# Nanobody mutations at the surface of a DUF4258 domain-containing protein

An arginine on a loop of the target, a DUF4258 domain-containing protein, meets an aspartate, a glutamate and a histidine of the starting nanobody. The same site offers a nonpolar patch and several more positive charges.

Target sequence: MLLKRIGYFLIGASISSIGVYFFWQKKNATFDYGMDARTLKTIRIRERVYSNEAKKVMQTSDIDSLKIEKILNFGDVDFGKGKPRQKPCAEYFVTGKKELENVSLYISRCDSTSTIQKIMIQ

Starting nanobody (VHH): QVQLVQSGGGLVQAGGSLRLSCAASVRTFSDYGVGWYRQAPGKQRELVADIYGNGSTKYADSGKGRFTISRDNAKNTVYLQMNRLKPEDTAVYYCHAERLDDPSEEAWGQGTQVTVSS

The two are predicted to dock like this:
């Protein structure tokens, strides 16, 4: 999965793409190929919760819920820094791209919720 | 449904090397996290190394620095290169594949014996 293909980050809708790329993506009609994209989708479809630590970062920086959701749409998952096999809730380290590449999230994904546990700005 | 076939094990002297292979019969192997586990007699099965579809890896301390996990998605195969083997590495080694977003999609390989003699 390359940066050029980031355009399919649109949840559900993409679109886009219009018919032009429809055939290329027909067999790949999921915009969710690649383990990162599928993992991020499982986080996005769950109810969002913010930890007190994460809320403090959001109150004292320019990182708001819209930027968090952008990272969940277009970010990169570093499975080695998380606990992806942990039960019942897996944990993931996700880094933003482009203007958000200095922002990383530590996320707990449970059955019904995704909790932003930490927001790290470098 | 994923099926995993292992190869590579055997008997080797301490200090030697082995490469284990785990081949999968699926079209979407990059969608799976794949790990190597080992179980010595009388012990619990323990993680040795994991590799994910995006190339991320995770290693247990017992083999860190000596063991390298890699994957070849074109061949649907994951490898465990084990160097500087010790008698303590003697165990049955299993590969395990799992889709992290759908854990019901998982499989274990059949197991291969690795025996390290002094």
């Amino acid at each position: 999965m390359l940066l050029k293909r980031i355009g399919y980050f649109l949840i559900g809708a993409s679109i886009s793409s219009i018919g032009v790329y429809f055939f290329w993506q027909k067999k790949n009609a999921t915009f969710d190929y690649g383990m990162d994209a599928r993992t991020l989708k499982t986080i996005r479809i769950r109810e969002r919760v913010y930890s007190n630590e994460a809320k403090k970062v959001m109150q004292t920086s320019d990182i708001d819920s819209l930027k968090i959701e952008k990272i969940l749409n277009f970010g990169d998952v570093d499975f080695g820094k998380g606990k992806p096999r942990q039960k019942p809730c897996a944990e993931y380290f996700v880094t933003g791209k482009k203007e958000l590449e200095n922002v990383s999230l530590y996320i707990s994904r449970c059955d019904s919720t995704s909790t932003i546990q930490k927001i790290m700005i470098q | 449904q994923v099926q995993l076939v292992q190869s590579g094990g055997g008997l080797v002297q301490a200090g030697g090397s082995l490469r284990l292979s785990c081949a999968a019969s699926v079209r979407t192997f990059s969608d799976y996290g794949v790990g190597w586990y080992r179980q010595a007699p009388g012990k619990q099965r323990e993680l040795v190394a994991d590799i994910y579809g995006n190339g991320s890896t995770k290693y247990a301390d017992s083999g860190k620095g000596r063991f390298t996990i890699s994957r070849d998605n074109a061949k649907n195969t994951v490898y465990l290169q084990m160097n500087r083997l010790k008698p303590e590495d003697t165990a049955v080694y299993y590969c395990h594949a799992e889709r992290l977003d759908d854990p019901s999609e998982e499989a274990w390989g059949q197991g291969t014996q690795v025996t390290v003699s002094s």

Numbering is sequential along each chain and follows no antibody scheme. Target residues are always marked as such, and all others belong to the nanobody.

The loop arginine, target Arg85, forms salt bridges with Asp50 in CDR2 and Glu98 in CDR3, and a hydrogen bond with His96. Tyr52 and Leu100 cover the nonpolar patch of target Met35, Phe79 and Pro84. On a helix, target Arg38 has Asp31, Arg99 and Asp101 around it.

Each step mutates the best design so far and is compared with it. All structures and outcomes here come from computation, and none has been measured in an experiment.

## 1. Tyr52Trp + Leu100Phe

Tyr52Trp + Leu100Phe is predicted to be deleterious. The original residues, in CDR2 and CDR3, both rest on target Met35, Phe79 and Pro84. Two larger side chains may crowd this shared patch, but the variant cannot be placed reliably, so its contacts are unknown. The starting design stays.

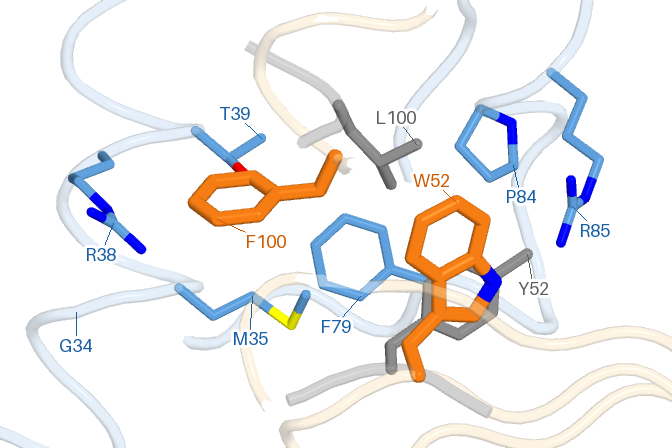
Leu100Phe and Tyr52Trp, with old side chains in gray and new ones in orange, beside target Met35, Phe79 and Pro84 in blue. Only one of the repeated predictions is pictured each time, with dashes for its possible hydrogen bonds; the discussion ignores those that don't recur across predictions.

## 2. Asp31Gly + Arg99Asp + Leu100Ile

Asp31Gly + Arg99Asp + Leu100Ile is predicted to be strongly beneficial. In CDR3, Arg99 holds a positive charge near target Arg38, whereas Asp99 forms a salt bridge with it. In CDR1, Gly31 gives up the bridge that Asp31 makes to the same arginine. Ile100 keeps leucine's nonpolar contacts and its backbone hydrogen bond to target Arg109, while Asp101 gains a hydrogen bond to target Thr39 and a salt bridge with target Arg109.

Turning repulsion into attraction is a plausible explanation, although no mutation is tested alone. All three are carried forward.

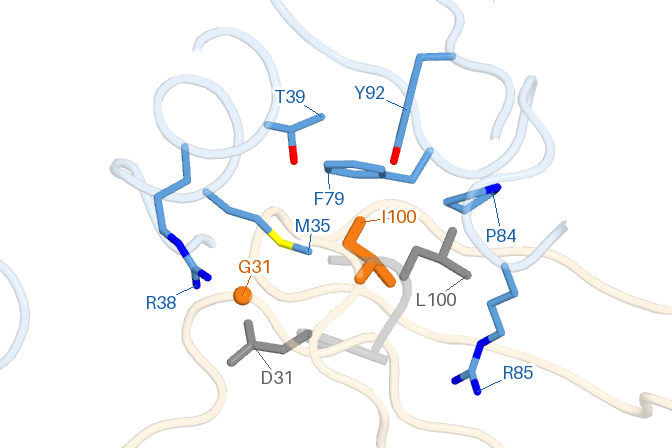
Leu100Ile and Asp31Gly with target Met35, Arg38, Phe79 and Pro84.

## 3. Tyr52Leu + Gly53Ser + Ile100Phe

The prediction for Tyr52Leu + Gly53Ser + Ile100Phe is strongly deleterious. Over the nonpolar patch, position 52 loses a ring and position 100 gains one. Serine adds a side chain where Gly53 grazes target Asp32 and Met35. No dependable pose results, perhaps because the patch needs a matching shape as well as hydrophobicity.

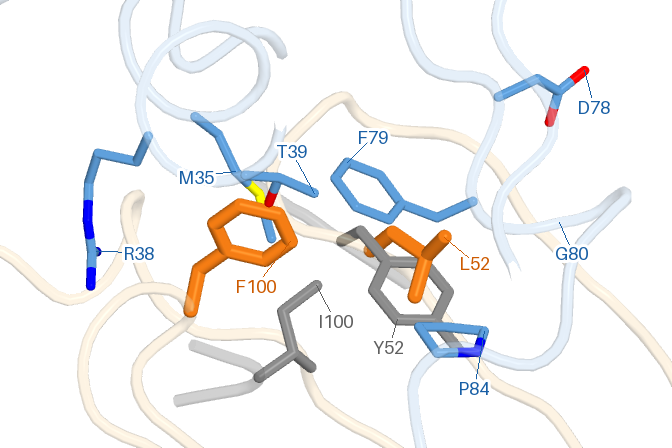
Ile100Phe and Tyr52Leu, overlaid on the earlier design's pose, with target Met35, Phe79 and Pro84.

## 4. Ser30Asn + Gly53Ile + Thr57Ile

Ser30Asn + Gly53Ile + Thr57Ile is predicted to be highly deleterious. Ser30 in CDR1 hydrogen-bonds to target Asp32, which Gly53 also approaches, and Thr57 in CDR2 brushes target Gly80. The variant's placement is uncertain. Asparagine may not reproduce serine's bond, or isoleucine may be too bulky at position 53.

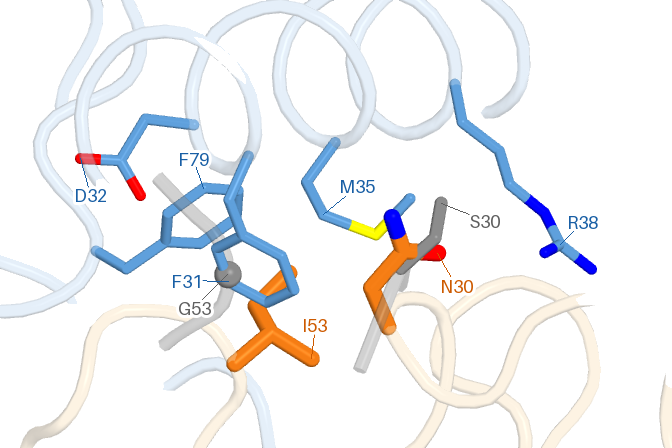
Gly53Ile and Ser30Asn with target Phe31, Asp32 and Met35.

## 5. Gly33Thr + Gly55Leu

A strongly deleterious effect is predicted for Gly33Thr + Gly55Leu. The backbone of Gly33 in CDR1 hydrogen-bonds to target Arg85, while Gly55 in CDR2 has no lasting contact. Branched threonine could crowd the arginine and leucine could strain CDR2, but there is no trustworthy pose to confirm either.

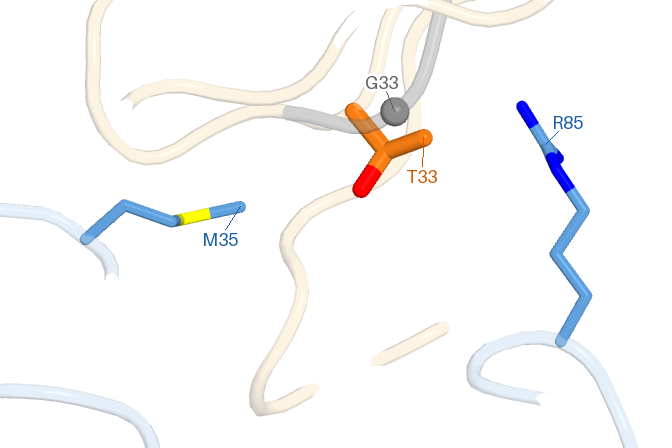
Gly33Thr with target Met35 and Arg85.

## 6. Gly33Ile + Asn54Val

Gly33Ile + Asn54Val is predicted to be markedly deleterious. Ile33 lies against target Pro84 and lacks glycine's backbone bond to target Arg85. In CDR2, Asn54 rests on target Phe79 and hydrogen-bonds to target Asp36 and the backbone of target Val77. Valine loses these contacts, instead meeting target Phe31 and bonding through its backbone to target Asp32.

Tyr52, Ile100 and Asp101 also lose packing, which suggests that the whole nanobody shifts to a poorer fit.

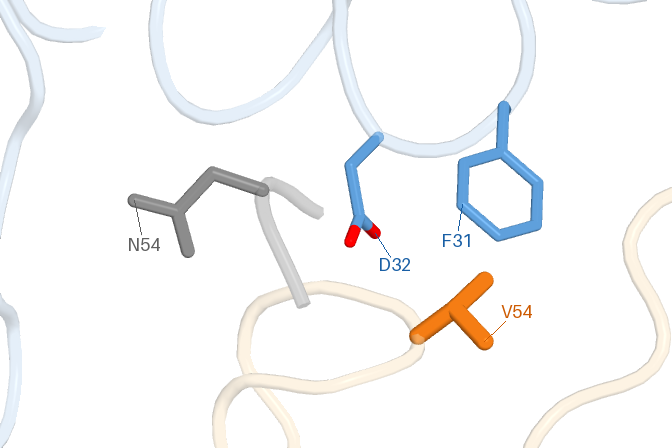
Asn54Val with target Phe31 and Asp32, the old binder overlaid on the new pose.

## 7. Gly35Tyr + Pro103Asp

For Gly35Tyr + Pro103Asp, the predicted effect is strongly deleterious. Gly35 in CDR1 just reaches target Arg85, and Pro103 in CDR3 leans on target Lys87. Aspartate could in principle pair with that lysine, yet no convincing complex emerges. Tyrosine's bulk or the loss of proline's rigidity may be responsible.

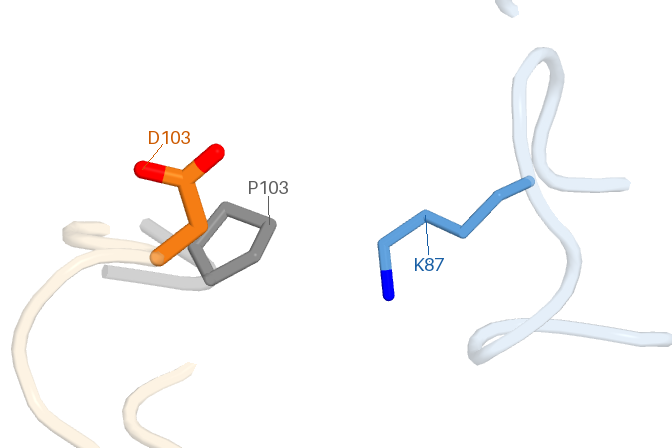
Pro103Asp, overlaid on the earlier design's pose, with target Lys87.

## 8. Tyr52Phe + Asn54Thr + Ile100Met

Tyr52Phe + Asn54Thr + Ile100Met is predicted to be highly deleterious. All three original residues touch target Phe79. The mutations remove a hydroxyl, shorten a hydrogen-bonding side chain and swap a branched one for a flexible one. Each is chemically mild, but together they leave the pose unresolved, suggesting that this area is sensitive to fine geometry.

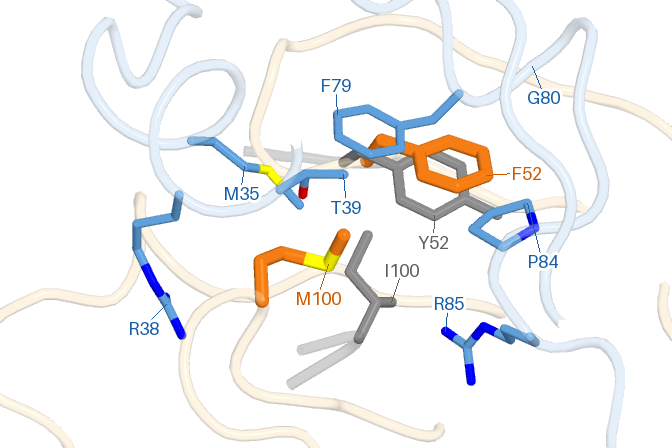
Ile100Met and Tyr52Phe, superposed on the earlier design's pose, with target Met35, Phe79 and Pro84.

## 9. Tyr32Thr + Lys58Arg

The pair Tyr32Thr + Lys58Arg is predicted to be strongly deleterious. Position 32 in CDR1 only skims target Met35 with either side chain. In CDR2, Lys58 hydrogen-bonds to the backbone of target Gly82. Arg58 instead lies across target Phe79, Gly80 and Pro84, bringing its positive charge near target Arg85.

Tyr52 gains a hydrogen bond to target Arg85, but Ile100 trades target Pro84 for target Arg38, and Asp101 loses its packing on target Arg38 and its bond to target Thr39. Repulsion and the disturbed CDR3 contacts probably outweigh the gains.

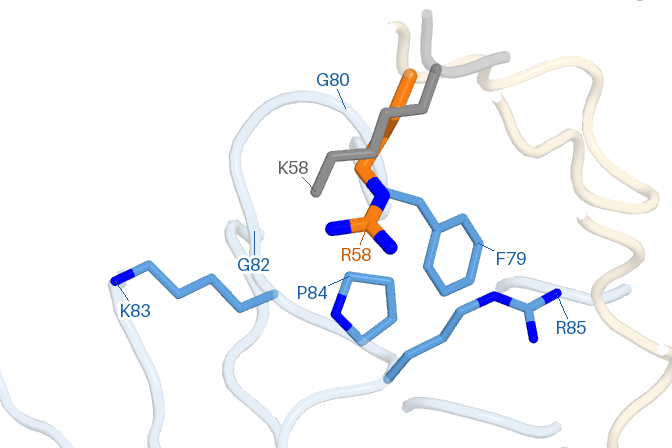
Lys58Arg with target Phe79, Gly80, Gly82, Pro84 and Arg85.

## 10. Asn54Tyr + Ile100Pro

Asn54Tyr + Ile100Pro has a markedly deleterious predicted effect. Tyrosine puts a large ring in place of a compact, hydrogen-bonded amide beside target Phe79. Proline constrains the backbone and removes its NH, which could upset the bond from position 100 to target Arg109. The new contacts cannot be assigned with confidence.

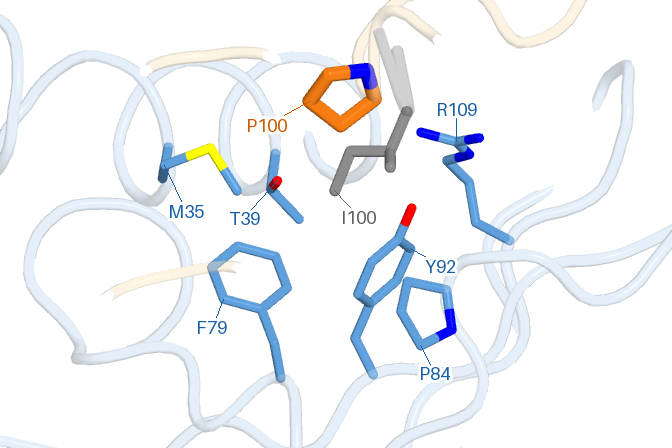
Ile100Pro with target Met35, Phe79, Pro84 and Arg109.

## 11. Phe29Tyr + Tyr32Phe + Gly53Leu

Phe29Tyr + Tyr32Phe + Gly53Leu is predicted to be strongly deleterious. Phe29 in CDR1 makes no consistent contact, and Tyr32 and Gly53 touch target Met35 only lightly, so the contacts do little to explain why no clear pose remains. Together with steps 3 and 4, the result suggests that position 53 needs glycine's small size or flexibility.

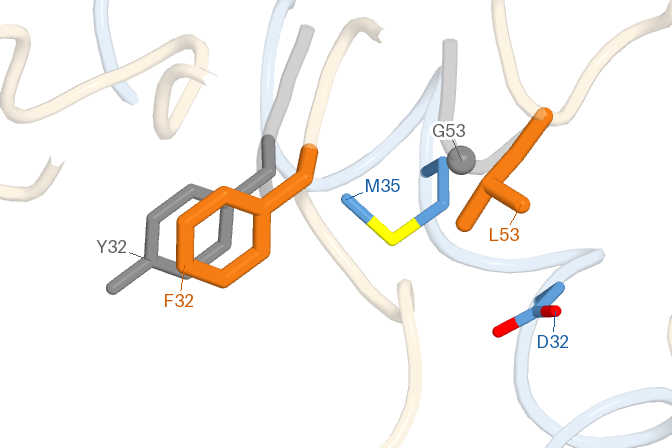
Gly53Leu and Tyr32Phe with target Asp32 and Met35.

## 12. Gly33Gln + Val34Asp

A highly deleterious outcome is predicted for Gly33Gln + Val34Asp. Both CDR1 positions border target Arg85, with Gly33 bonding to it, and the variant has no reliable placement. Glutamine may be too long here. Position 34 usually faces a nanobody's core, where a charge would be costly.

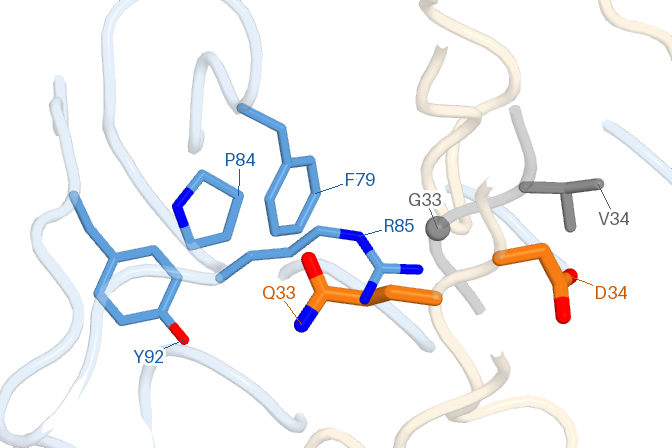
Gly33Gln and Val34Asp with target Phe79, Pro84, Arg85 and Tyr92.

## 13. Arg27His + Tyr52Pro + Glu98Lys

Arg27His + Tyr52Pro + Glu98Lys is predicted to be strongly deleterious. Glu98 bridges target Arg85 and Lys87, so lysine would face two like charges. Proline removes the aromatic ring from the nonpolar patch, while Arg27 in CDR1 has no stable contact to lose. Either the charge reversal or the lost ring could explain the undefined pose.

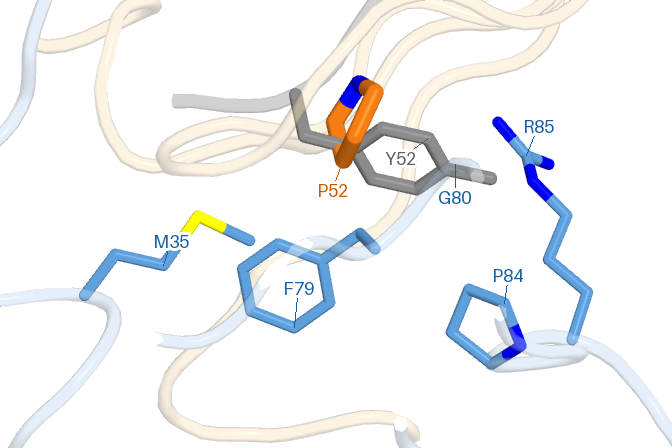
Tyr52Pro, overlaid on the earlier design's pose, with target Met35, Phe79 and Pro84.

## 14. Gly31Glu + Tyr52Arg

With Gly31Glu + Tyr52Arg, the prediction is markedly deleterious. Gly31 sits at the fringe of target Asp32, Met35 and Arg38, where glutamate would meet charges of both signs. Arg52 would replace tyrosine's packing with a positive charge on a nonpolar surface near target Arg85. That mismatch is a plausible cause, though the variant's position is unresolved.

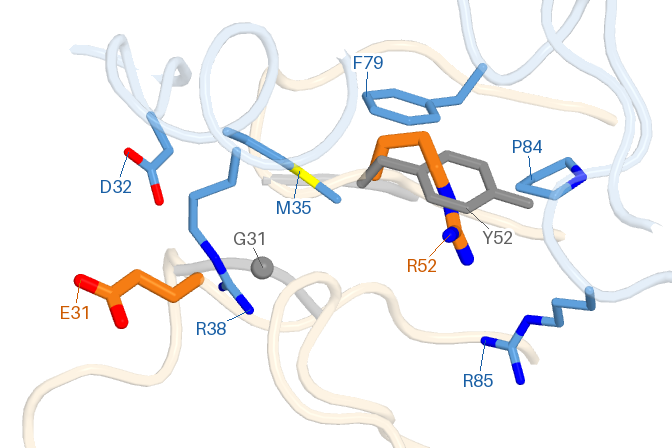
Tyr52Arg and Gly31Glu, superposed on the earlier design's pose, with target Asp32, Arg38, Phe79 and Arg85.

## 15. Phe29Tyr + Val34Glu + His96Gln

Phe29Tyr + Val34Glu + His96Gln is predicted to be strongly deleterious. His96 in CDR3 hydrogen-bonds to target Arg85, Val34 scarcely reaches it, and Phe29 has no regular partner. No credible pose is found. Glutamine may miss histidine's bond, and an acid at position 34 may disturb the fold, as suggested in step 12.

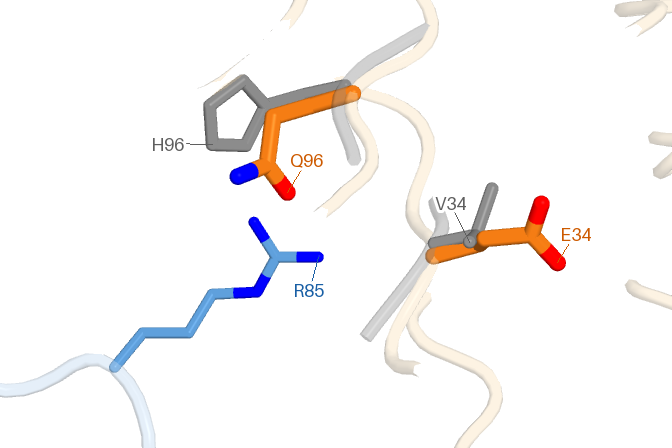
His96Gln and Val34Glu, overlaid on the earlier design's pose, with target Arg85.

## 16. Gly33Ala + Asn54Asp

Gly33Ala + Asn54Asp is predicted to be beneficial. Ala33 keeps the backbone bond to target Arg85 and adds packing against it. A methyl group may fit where threonine, isoleucine and glutamine do not. Asp54 stays against target Phe79 and bonds to its backbone, giving up the bonds to target Asp36 and Val77 and sitting near the like charge of target Asp78.

The hydrogen bond from Ser56 moves from the backbone of target Phe79 to that of target Gly80. The His96 backbone gains a bond to target Arg85, and Asp101 gains one to the backbone of target Thr39, while Tyr52 and Ile100 lose their packing on target Met35. Neither mutation can be credited alone, and both join the best design so far.

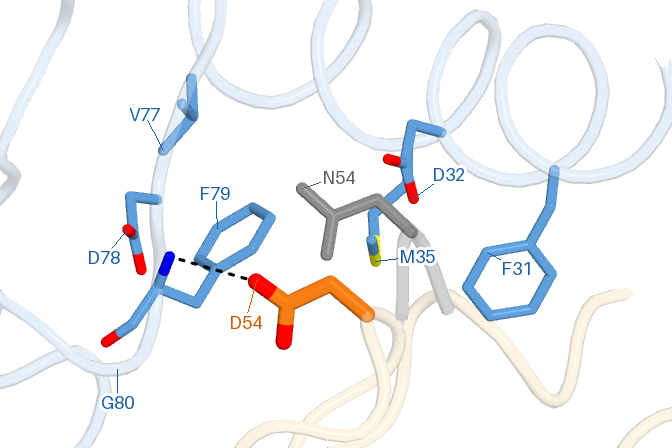
Asn54Asp with target Val77, Asp78, Phe79 and Gly80.

## 17. Asp54Glu + Ser56Ile

A deleterious effect is predicted for Asp54Glu + Ser56Ile. The longer Glu54 still touches target Phe79 but loses the bond to its backbone, and now lies near two acids, target Asp32 and Asp78. Ile56 contacts target Gly80 without serine's hydrogen bond. The backbone bonds from Ala33 and His96 to target Arg85 disappear, as does the bond from Lys58 to target Gly82. The added packing apparently cannot make up for these losses.

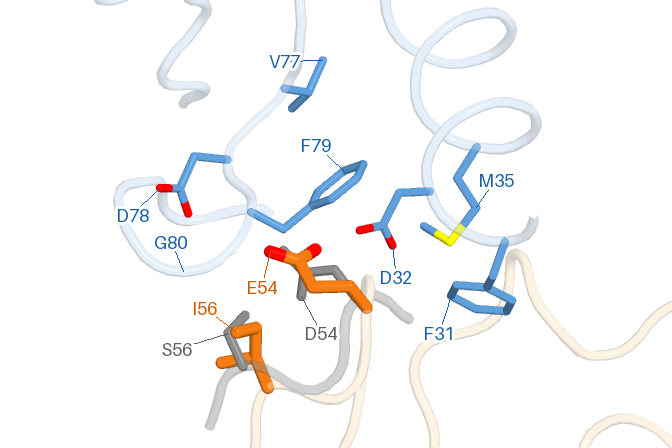
Asp54Glu and Ser56Ile with target Asp32, Asp78, Phe79 and Gly80.

## 18. Asp50Glu + Ser56Asp + Glu98Ile

Asp50Glu + Ser56Asp + Glu98Ile is predicted to be strongly deleterious. Isoleucine cannot form the salt bridges of Glu98 with target Arg85 and Lys87, and Glu50 lengthens the arginine's other acidic partner. Asp56 lacks the hydroxyl that bonds to target Gly80. Any of these could explain why the variant has no well-defined pose.

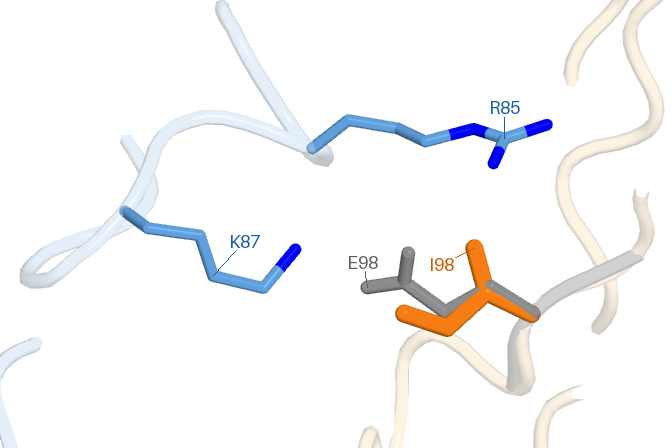
Glu98Ile, overlaid on the earlier design's pose, with target Arg85 and Lys87.

## The resulting nanobody

The overall best design comes from step 16 and carries Asp31Gly + Gly33Ala + Asn54Asp + Arg99Asp + Leu100Ile. It is predicted to be far better than the start, and its interface is modelled with confidence.

Final sequence: QVQLVQSGGGLVQAGGSLRLSCAASVRTFSGYAVGWYRQAPGKQRELVADIYGDGSTKYADSGKGRFTISRDNAKNTVYLQMNRLKPEDTAVYYCHAEDIDDPSEEAWGQGTQVTVSS

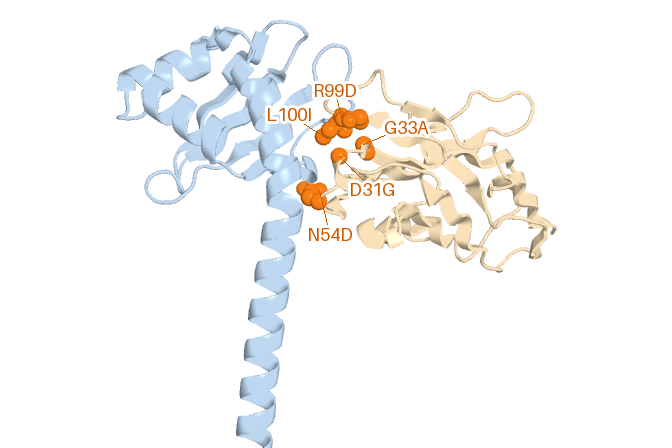
The whole final complex, with the target in pale blue, the binder in pale orange and side chains that differ from the start as orange spheres.

## What this target wants from a binder

The predictions favor acids facing the target's basic residues: Asp50 and Glu98 at target Arg85, Glu98 also at target Lys87, Asp99 at target Arg38, and Asp101 at target Arg38 and Arg109. His96 and a small residue at position 33, alanine in the best design, complete the setting of target Arg85.

Over target Phe79 and Pro84, they favor aromatic Tyr52 beside a branched aliphatic residue such as Ile100. Short polar side chains at positions 54 and 56, along with Lys58, supply hydrogen bonds to the neighboring target backbone.

Because every step combines mutations, the cautions for single positions are inferences. The predictions argue against positive charges near target Arg38 or Arg85, larger rings at 52 and 100, anything bigger than alanine at 33, acids at 34, replacing Gly53, and trading CDR2 hydrogen bonds for nonpolar bulk.